Biochemist: The target is a RidA family protein from Paracoccaceae, with this sequence: MTKTMNPKIETYSSNRPWEVTHRHSRGVSYGGIFETCLTSPSNPDGTIIGKGDLYAQTVRCYEIILETMKTAGYTPEDLVRCDVWLLDTAQYEIAARAHRDMVPETIRPVLSFIGCANFWHPDILVEVSVRAFR

The starting minibinder is: SRASAFFKDDDGNWLMLFFYNDPDDGTVPALHLSNADSDVSVSDDGNVVNFSFLGTSYSIDARRFDTDGDGRLSARELRALARAARRLLARR

Backbone model:
Amino acid sequence: MTKTMNPKIETYSSNRPWEVTHRHSRGVSYGGIFETCLTSPSNPDGTIIGKGDLYAQTVRCYEIILETMKTAGYTPEDLVRCDVWLLDTAQYEIAARAHRDMVPETIRPVLSFIGCANFWHPDILVEVSVRAFR
Amino acid sequence: SRASAFFKDDDGNWLMLFFYNDPDDGTVPALHLSNADSDVSVSDDGNVVNFSFLGTSYSIDARRFDTDGDGRLSARELRALARAARRLLARR
Repeated sequence: MTKTMNPKIETYSSNRPWEVTHRHSRGVSYGGIFETCLTSPSNPDGTIIGKGDLYAQTVRCYEIILETMKTAGYTPEDLVRCDVWLLDTAQYEIAARAHRDMVPETIRPVLSFIGCANFWHPDILVEVSVRAFR
Repeated sequence: SRASAFFKDDDGNWLMLFFYNDPDDGTVPALHLSNADSDVSVSDDGNVVNFSFLGTSYSIDARRFDTDGDGRLSARELRALARAARRLLARR
């Protein structure tokens, strides 16, 4: 089997099972840009942490993202965009606190809170995606 | 609540420390992320945070920030601890 790969695109894993099953990456980088898809608040084995605890789930999403950024050669100060998807946007202040706790106080990335109907797992209250640039 | 401290030197080496209260016993565990040689640990009694970055070691006694002595830091006190850690890193 012969594959062609664009050498200007790098891909990064958080070692979660669905990244293999669905053939997708946790993050990609190209031209100084780093991006993630929506990141669930999971353990490496794919189980969801923090049932009923929006703050803990948001923190976990950021932990996975920051570790992936480190692997990709990006620092936390390189964050430019954080999109926080919530089942209940009335709860956004809780997720906003986790954002402030997990992002360096020296930067002001754009930040959005977006409502959605559901997630792929009933215990998920939040997922986060980011963009970084250097 | 959680607080963080971020430091980056002129060579692009960086360290991010996270401080929070253990929900069960109120001790102040710490975690870190870095692209460089670094470590963080907490003393057995939960009161002293030890960290290192590029061969230099630092210690902070978290009790310095615990104004009522109950072993838990408020969100404001956690941020004060984080700022103290950043100031130590900035003096290297």

How does it sit?

Structural biologist: Its sheet lies against target helices and their adjoining loops. The binder's R2 and S4 meet the target around D101, while its F6, W14, M16, F18 and L33 cover a surface including L66, K70, P76, M102 and P104. The binder's K8 and R86 pair with the target's E77 and E105. All structures and binding outcomes here are computed, not measured.

Biochemist: With that as the baseline, the first step is R to Q at position 2. This loop arginine forms a salt bridge with the target's E63, makes backbone hydrogen bonds to Y55 and D101, and rests on D101 and M102. Does the variant hold on more tightly?

Structural biologist: Seemingly not; its predicted grip loosens. The variant has no reliable placement, so I can't describe its contacts. Glutamine is shorter and neutral, and losing the charge pair is a plausible cause.

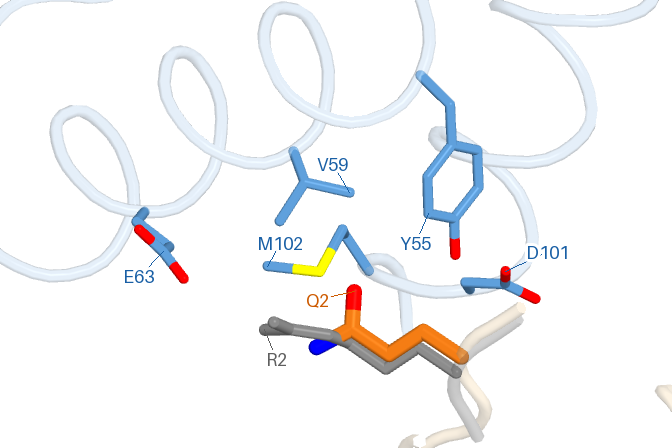
R to Q at position 2 near the target's Y55, E63 and D101, with the old side chain gray, the new one orange and target residues blue. These views use one predicted model apiece and draw its polar contacts as dashes; the text goes by what most predictions agree on, which may be fewer bonds.

Biochemist: Next is S to N at position 4, in the first strand. The serine hydrogen-bonds to the backbone of the target's D101. What does that edit do to binding?

Structural biologist: It strengthens predicted binding greatly, and becomes the baseline. Asparagine bonds to the backbone of both D101 and V103, and the binder's R83 gains a salt bridge with the target's E105. The amide probably spans backbone groups that a small hydroxyl cannot reach together.

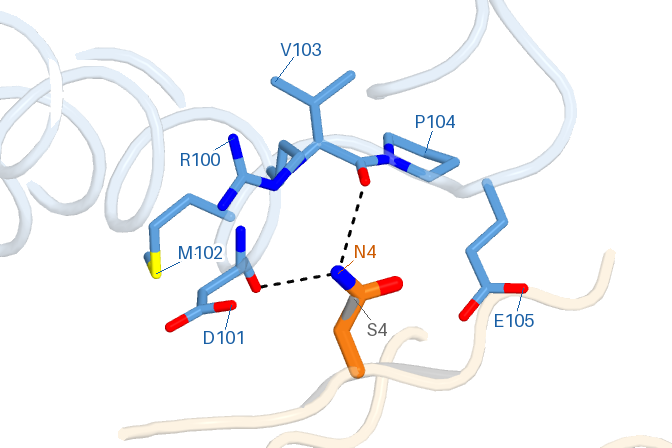
S to N at position 4, beside the target's D101, M102 and V103.

Biochemist: Now R to A at position 2, where arginine still engages the target's Y55, E63 and D101. Is this variant predicted to bind more strongly?

Structural biologist: No, it appears to bind far more weakly. Alanine keeps the backbone bond to Y55 and still touches D101, but loses the E63 salt bridge and the hydrogen bond to D101. The long, charged side chain probably also steadies the loop.

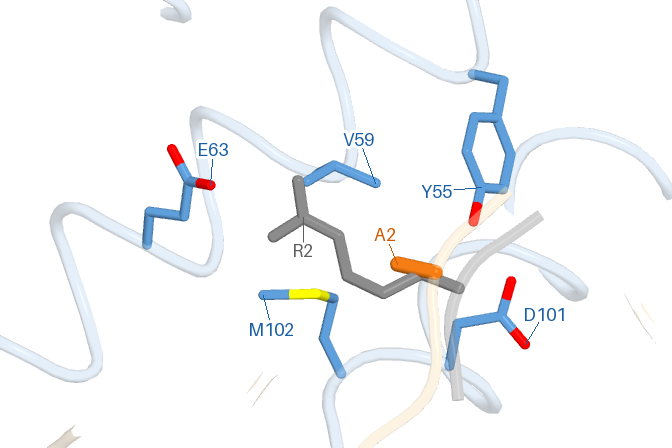
R to A at position 2, with the target's Y55, E63 and D101.

Biochemist: Does R to Y at position 2, replacing that same arginine with an aromatic ring, make a better binder?

Structural biologist: No, a worse one in the prediction. Tyrosine keeps the backbone bonds and lies against the target's Y55, V59 and D101, but offers E63 no counter-charge. The extra packing apparently cannot repay that loss.

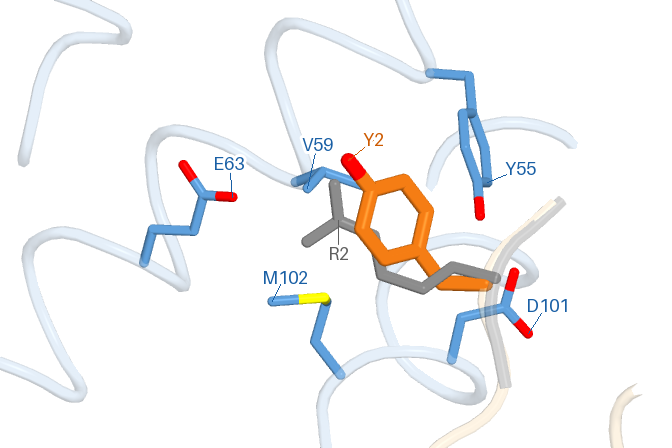
R to Y at position 2, among the target's Y55, V59, E63 and D101.

Biochemist: Then K to R at position 8. In the baseline, this first-strand lysine only grazes the target's T75 and E77. Does the variant hold on more tightly?

Structural biologist: Seemingly not; its modelled grip stays similar, so lysine remains. Arginine brushes the same residues and D78 without forming a steady salt bridge. Exchanging positive side chains at this fringe seems to matter little.

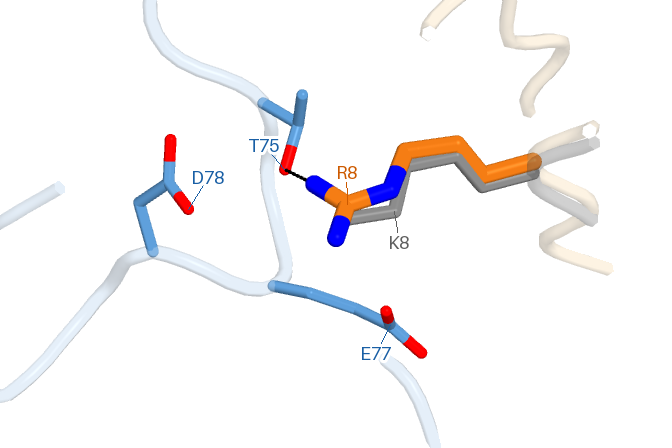
K to R at position 8, near the target's T75, E77 and D78.

Biochemist: What does L to M at position 33 do? That leucine, in the third strand, sits against L66, E67 and K70 on a target helix.

Structural biologist: Nothing notable; predicted binding holds steady, and leucine stays. Methionine covers L66 and E67, though no longer K70. A flexible hydrophobic side chain of similar size seems an adequate substitute.

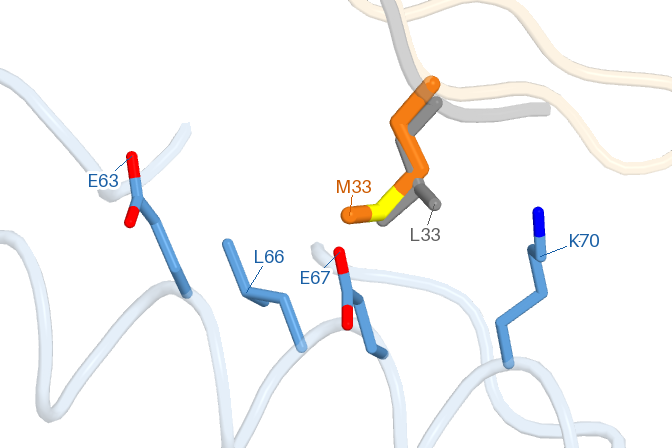
L to M at position 33, facing the target's L66, E67 and K70.

Biochemist: Next, S to D at position 1. The terminal serine makes only glancing contact with the target's Y55, R97 and D101. Is the variant predicted to bind more strongly?

Structural biologist: No, it appears comparable, and isn't kept. Aspartate forms a salt bridge with R97 but also sits close to the negatively charged D101. Attraction and repulsion may roughly cancel.

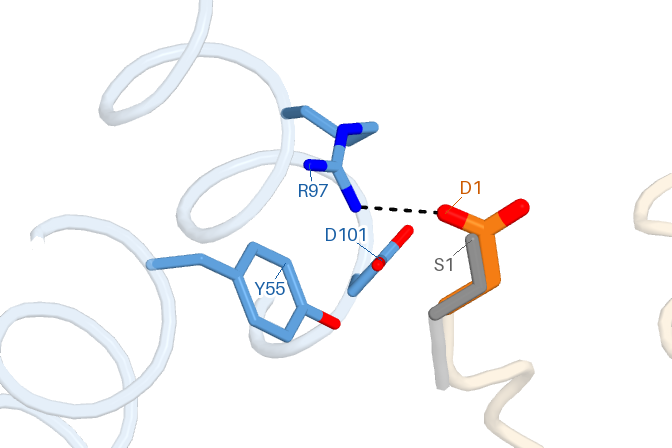
S to D at position 1, near the target's Y55, R97 and D101.

Biochemist: Does L to A at position 33 make a better binder? It shortens the side chain lying on the target's L66, E67 and K70.

Structural biologist: No, a far worse one, by the model. Alanine has no lasting contact with the target. Elsewhere the binder's F6 gains packing on the target's T75, and its R83 on E105, without making up the difference. A methyl group is probably too small to cover the helix surface.

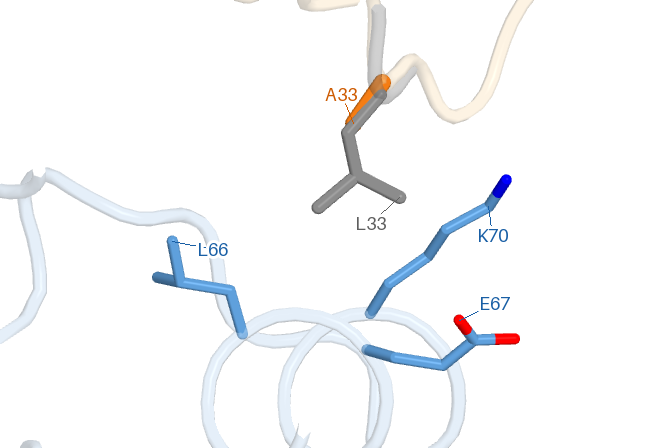
L to A at position 33, opposite the target's L66, E67 and K70.

Biochemist: Now F to N at position 6. This first-strand ring rests on the target's P76, E77 and P104. Does the variant hold on more tightly?

Structural biologist: Seemingly not; its predicted grip loosens sharply, and where it would sit is uncertain. Proline rings offer nonpolar surfaces that suit an aromatic partner, and a small polar amide is likely a poor replacement.

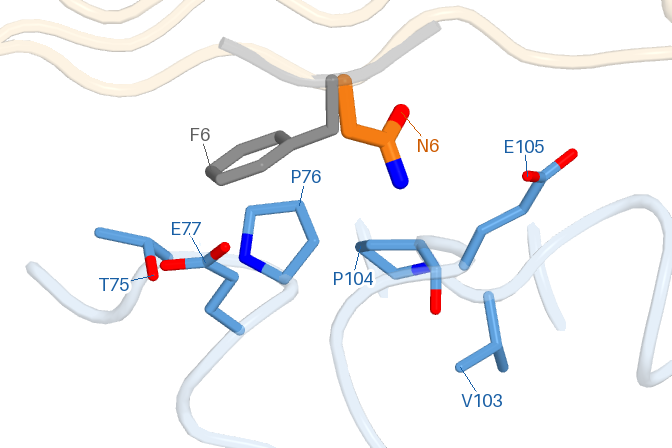
F to N at position 6, with the variant laid onto the earlier design's pose beside the target's P76, E77 and P104.

Biochemist: What does N to R at position 4 do? The asparagine bonds to the target backbone at D101 and V103.

Structural biologist: It weakens predicted binding greatly, and the model finds no convincing arrangement for the complex. Arginine can donate hydrogen bonds too, but I suspect it is too long for a position so close to the target's backbone.

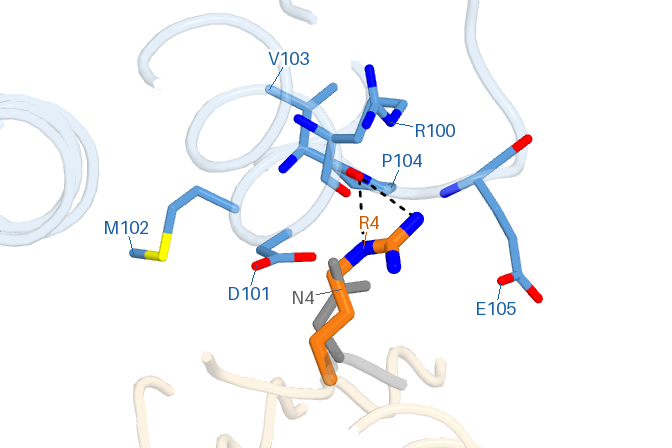
N to R at position 4, by the target's D101, V103 and P104.

Biochemist: Next is H to K at position 32, a third-strand residue with no persistent target contact. Is this variant predicted to bind more strongly?

Structural biologist: Yes, it appears to, and it becomes the baseline. Lysine makes no steady contact either, so the interface doesn't explain the gain. Added positive charge might complement the site's acidic residues from a distance, but that is conjecture.

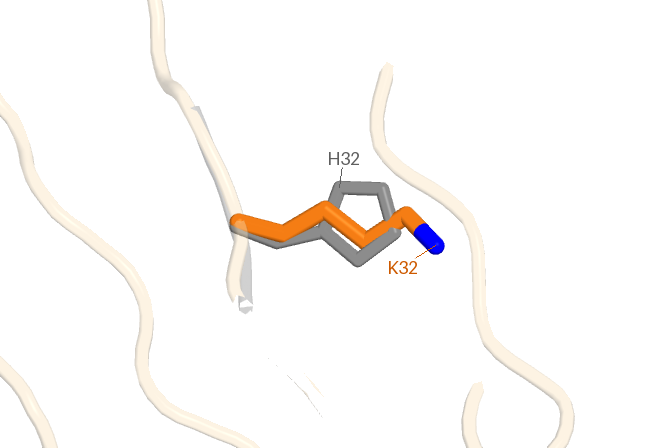
H to K at position 32, with no target residue close enough to draw.

Biochemist: And P to R at position 29? The proline is in the same strand, also without regular target contact. Does that make a better binder?

Structural biologist: Yes, the prediction says it does, and the edit is carried forward. Arginine also stays off the target, although the binder's F6 now packs on the target's T75. The cause is unclear. Proline lacks a backbone NH and often disrupts strands, so replacing it may steady the sheet; the charge could also contribute.

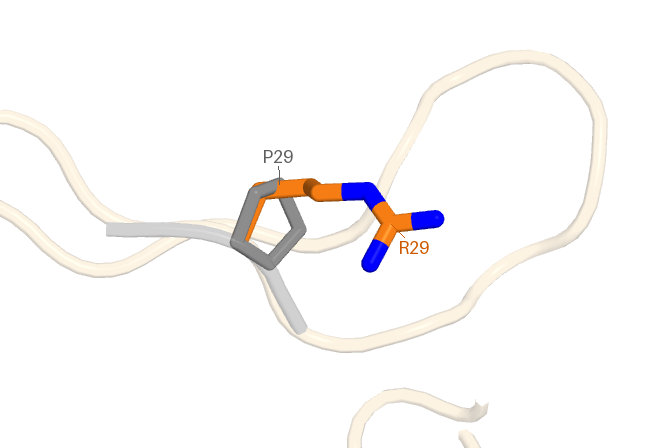
P to R at position 29, with no target residue near enough to show.

Biochemist: Then F to I at position 18, in the second strand, where the ring lies on the target's M102. Does the variant hold on more tightly?

Structural biologist: Seemingly not; its computed grip is much looser. Isoleucine still touches M102, so the contact partner alone doesn't account for it. A broad, flat ring may fit the methionine, or support the binder's own packing, better than a smaller branched group.

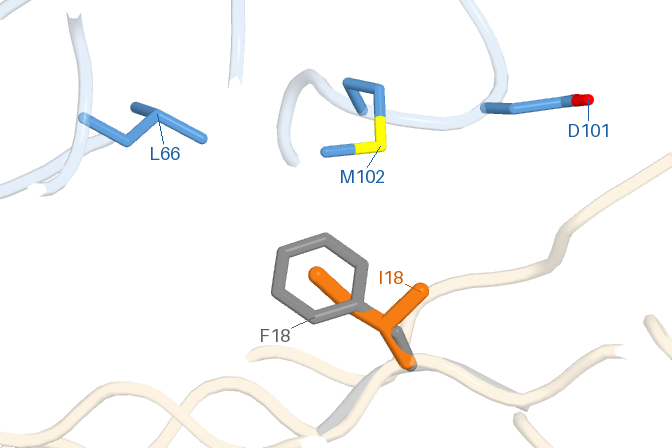
F to I at position 18, near the target's L66, D101 and M102.

Biochemist: What does R to Y at position 2 do on this newer baseline? Arginine here pairs with the target's E63, makes backbone bonds to Y55 and D101, and packs against V59 and D101.

Structural biologist: It again weakens predicted binding. Tyrosine lies on Y55, V59 and D101, but loses the salt bridge and the backbone bond to D101. The binder's K8 gains a salt bridge with the target's E77, while F6 leaves T75. Every replacement tried here removes the positive charge and does worse, which points to the E63 pairing.

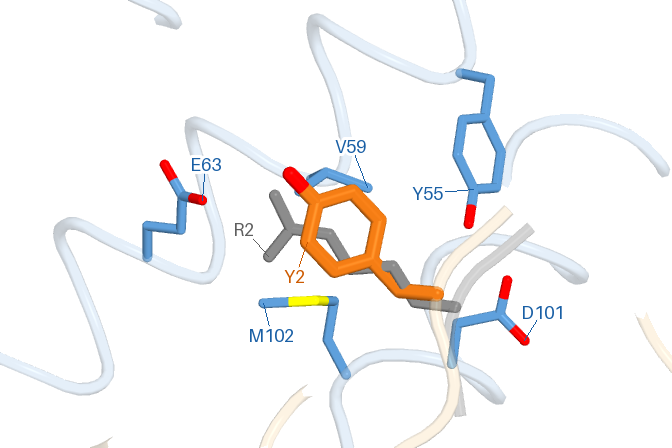
R to Y at position 2 on the newer baseline, with the target's Y55, V59, E63 and D101.

Biochemist: Now L to E at position 33, where leucine currently covers the target's L66 and K70. Is the variant predicted to bind more strongly?

Structural biologist: No, it appears to bind much more weakly. Glutamate packs against K70 and forms a salt bridge with it, but leaves L66 and sits near the like-charged E67. Elsewhere, the binder's K8 pairs with E77, its M16 gains V103 and its F6 loses T75. Both tolerated residues, leucine and methionine, cover L66; alanine and glutamate don't. That hydrophobic contact is probably what matters.

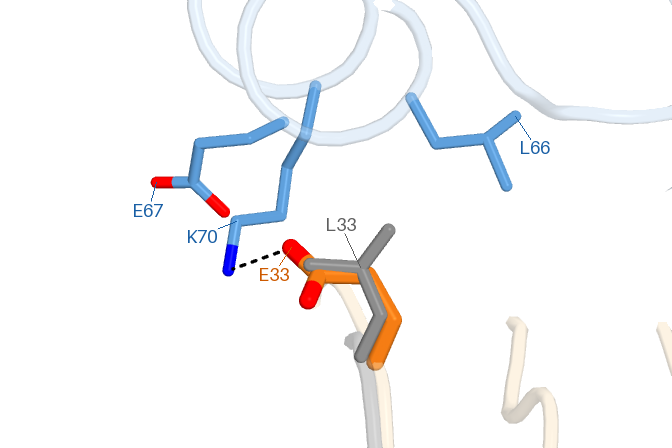
L to E at position 33, against the target's L66, E67 and K70.

Biochemist: Does N to Q at position 4 make a better binder? It lengthens the amide side chain that bonds to the target's D101 and V103 backbone.

Structural biologist: No, it is predicted to be worse. Glutamine keeps the bond to V103 but loses D101. The binder's R83 and F6 also lose their contacts with E105 and T75, respectively, while K8 pairs with E77. Reach seems decisive: serine looks too short, glutamine and arginine too long.

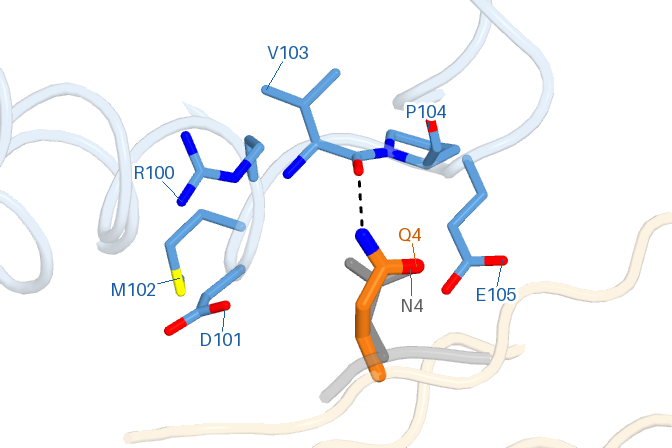
N to Q at position 4, alongside the target's D101, V103 and E105.

Biochemist: Next, S to M at position 1, where serine just skims the target's Y55, R97 and D101. Does the variant hold on more tightly?

Structural biologist: Seemingly not; its predicted grip is about the same, so serine stays. Methionine makes a backbone hydrogen bond to Y55, and the binder's F6 loses T75. As with aspartate, a new contact at this terminus appears to add little.

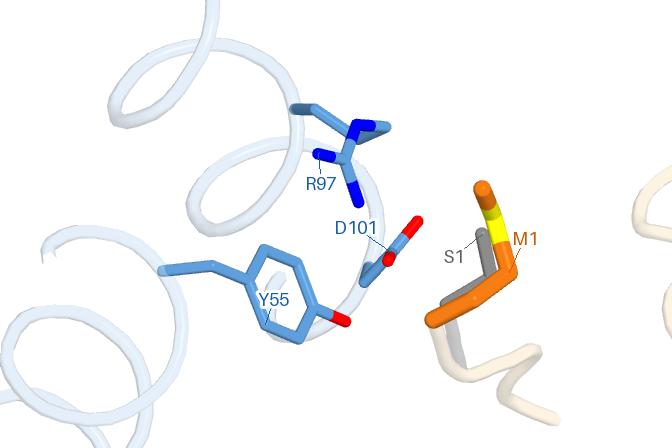
S to M at position 1, beside the target's Y55, R97 and D101.

Biochemist: Which design comes out best overall?

Structural biologist: The one carrying S to N at position 4, H to K at position 32 and P to R at position 29. It is predicted to bind far better than the start, with a confidently modelled interface. Its sequence is: SRANAFFKDDDGNWLMLFFYNDPDDGTVRALKLSNADSDVSVSDDGNVVNFSFLGTSYSIDARRFDTDGDGRLSARELRALARAARRLLARR

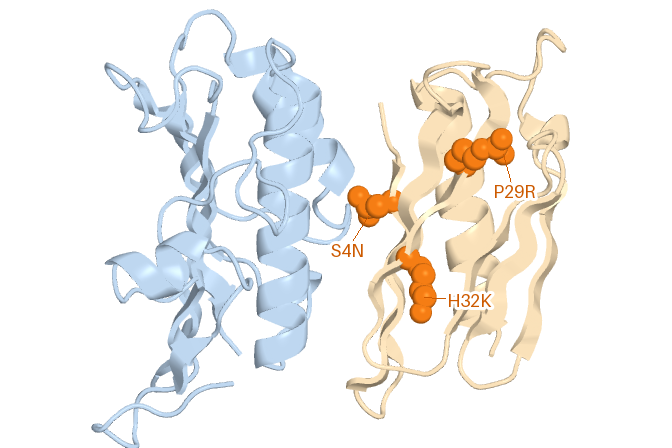
The final complex, with the target pale blue, the binder pale orange and side chains that differ from the start as orange spheres.

Biochemist: So what does this target want from a binder?

Structural biologist: The predictions favor arginine at binder position 2, pairing with the target's E63, and asparagine at 4, sized to bond with the backbone of D101 and V103. They favor phenylalanine at 6 over the target's P76 and P104, phenylalanine at 18 on M102, and leucine or methionine at 33 on L66. The binder's W14 and M16 extend the packing and its R83 pairs with E105, though no edit tests them.

Away from the interface, the predictions prefer R29 and K32 in the binder, for uncertain reasons, while positions 1 and 8 seem indifferent to the edits tried. They argue against removing the charge at 2, lengthening the side chain at 4, giving up the rings at 6 or 18, and putting a tiny or acidic residue at 33, even one that gains a salt bridge.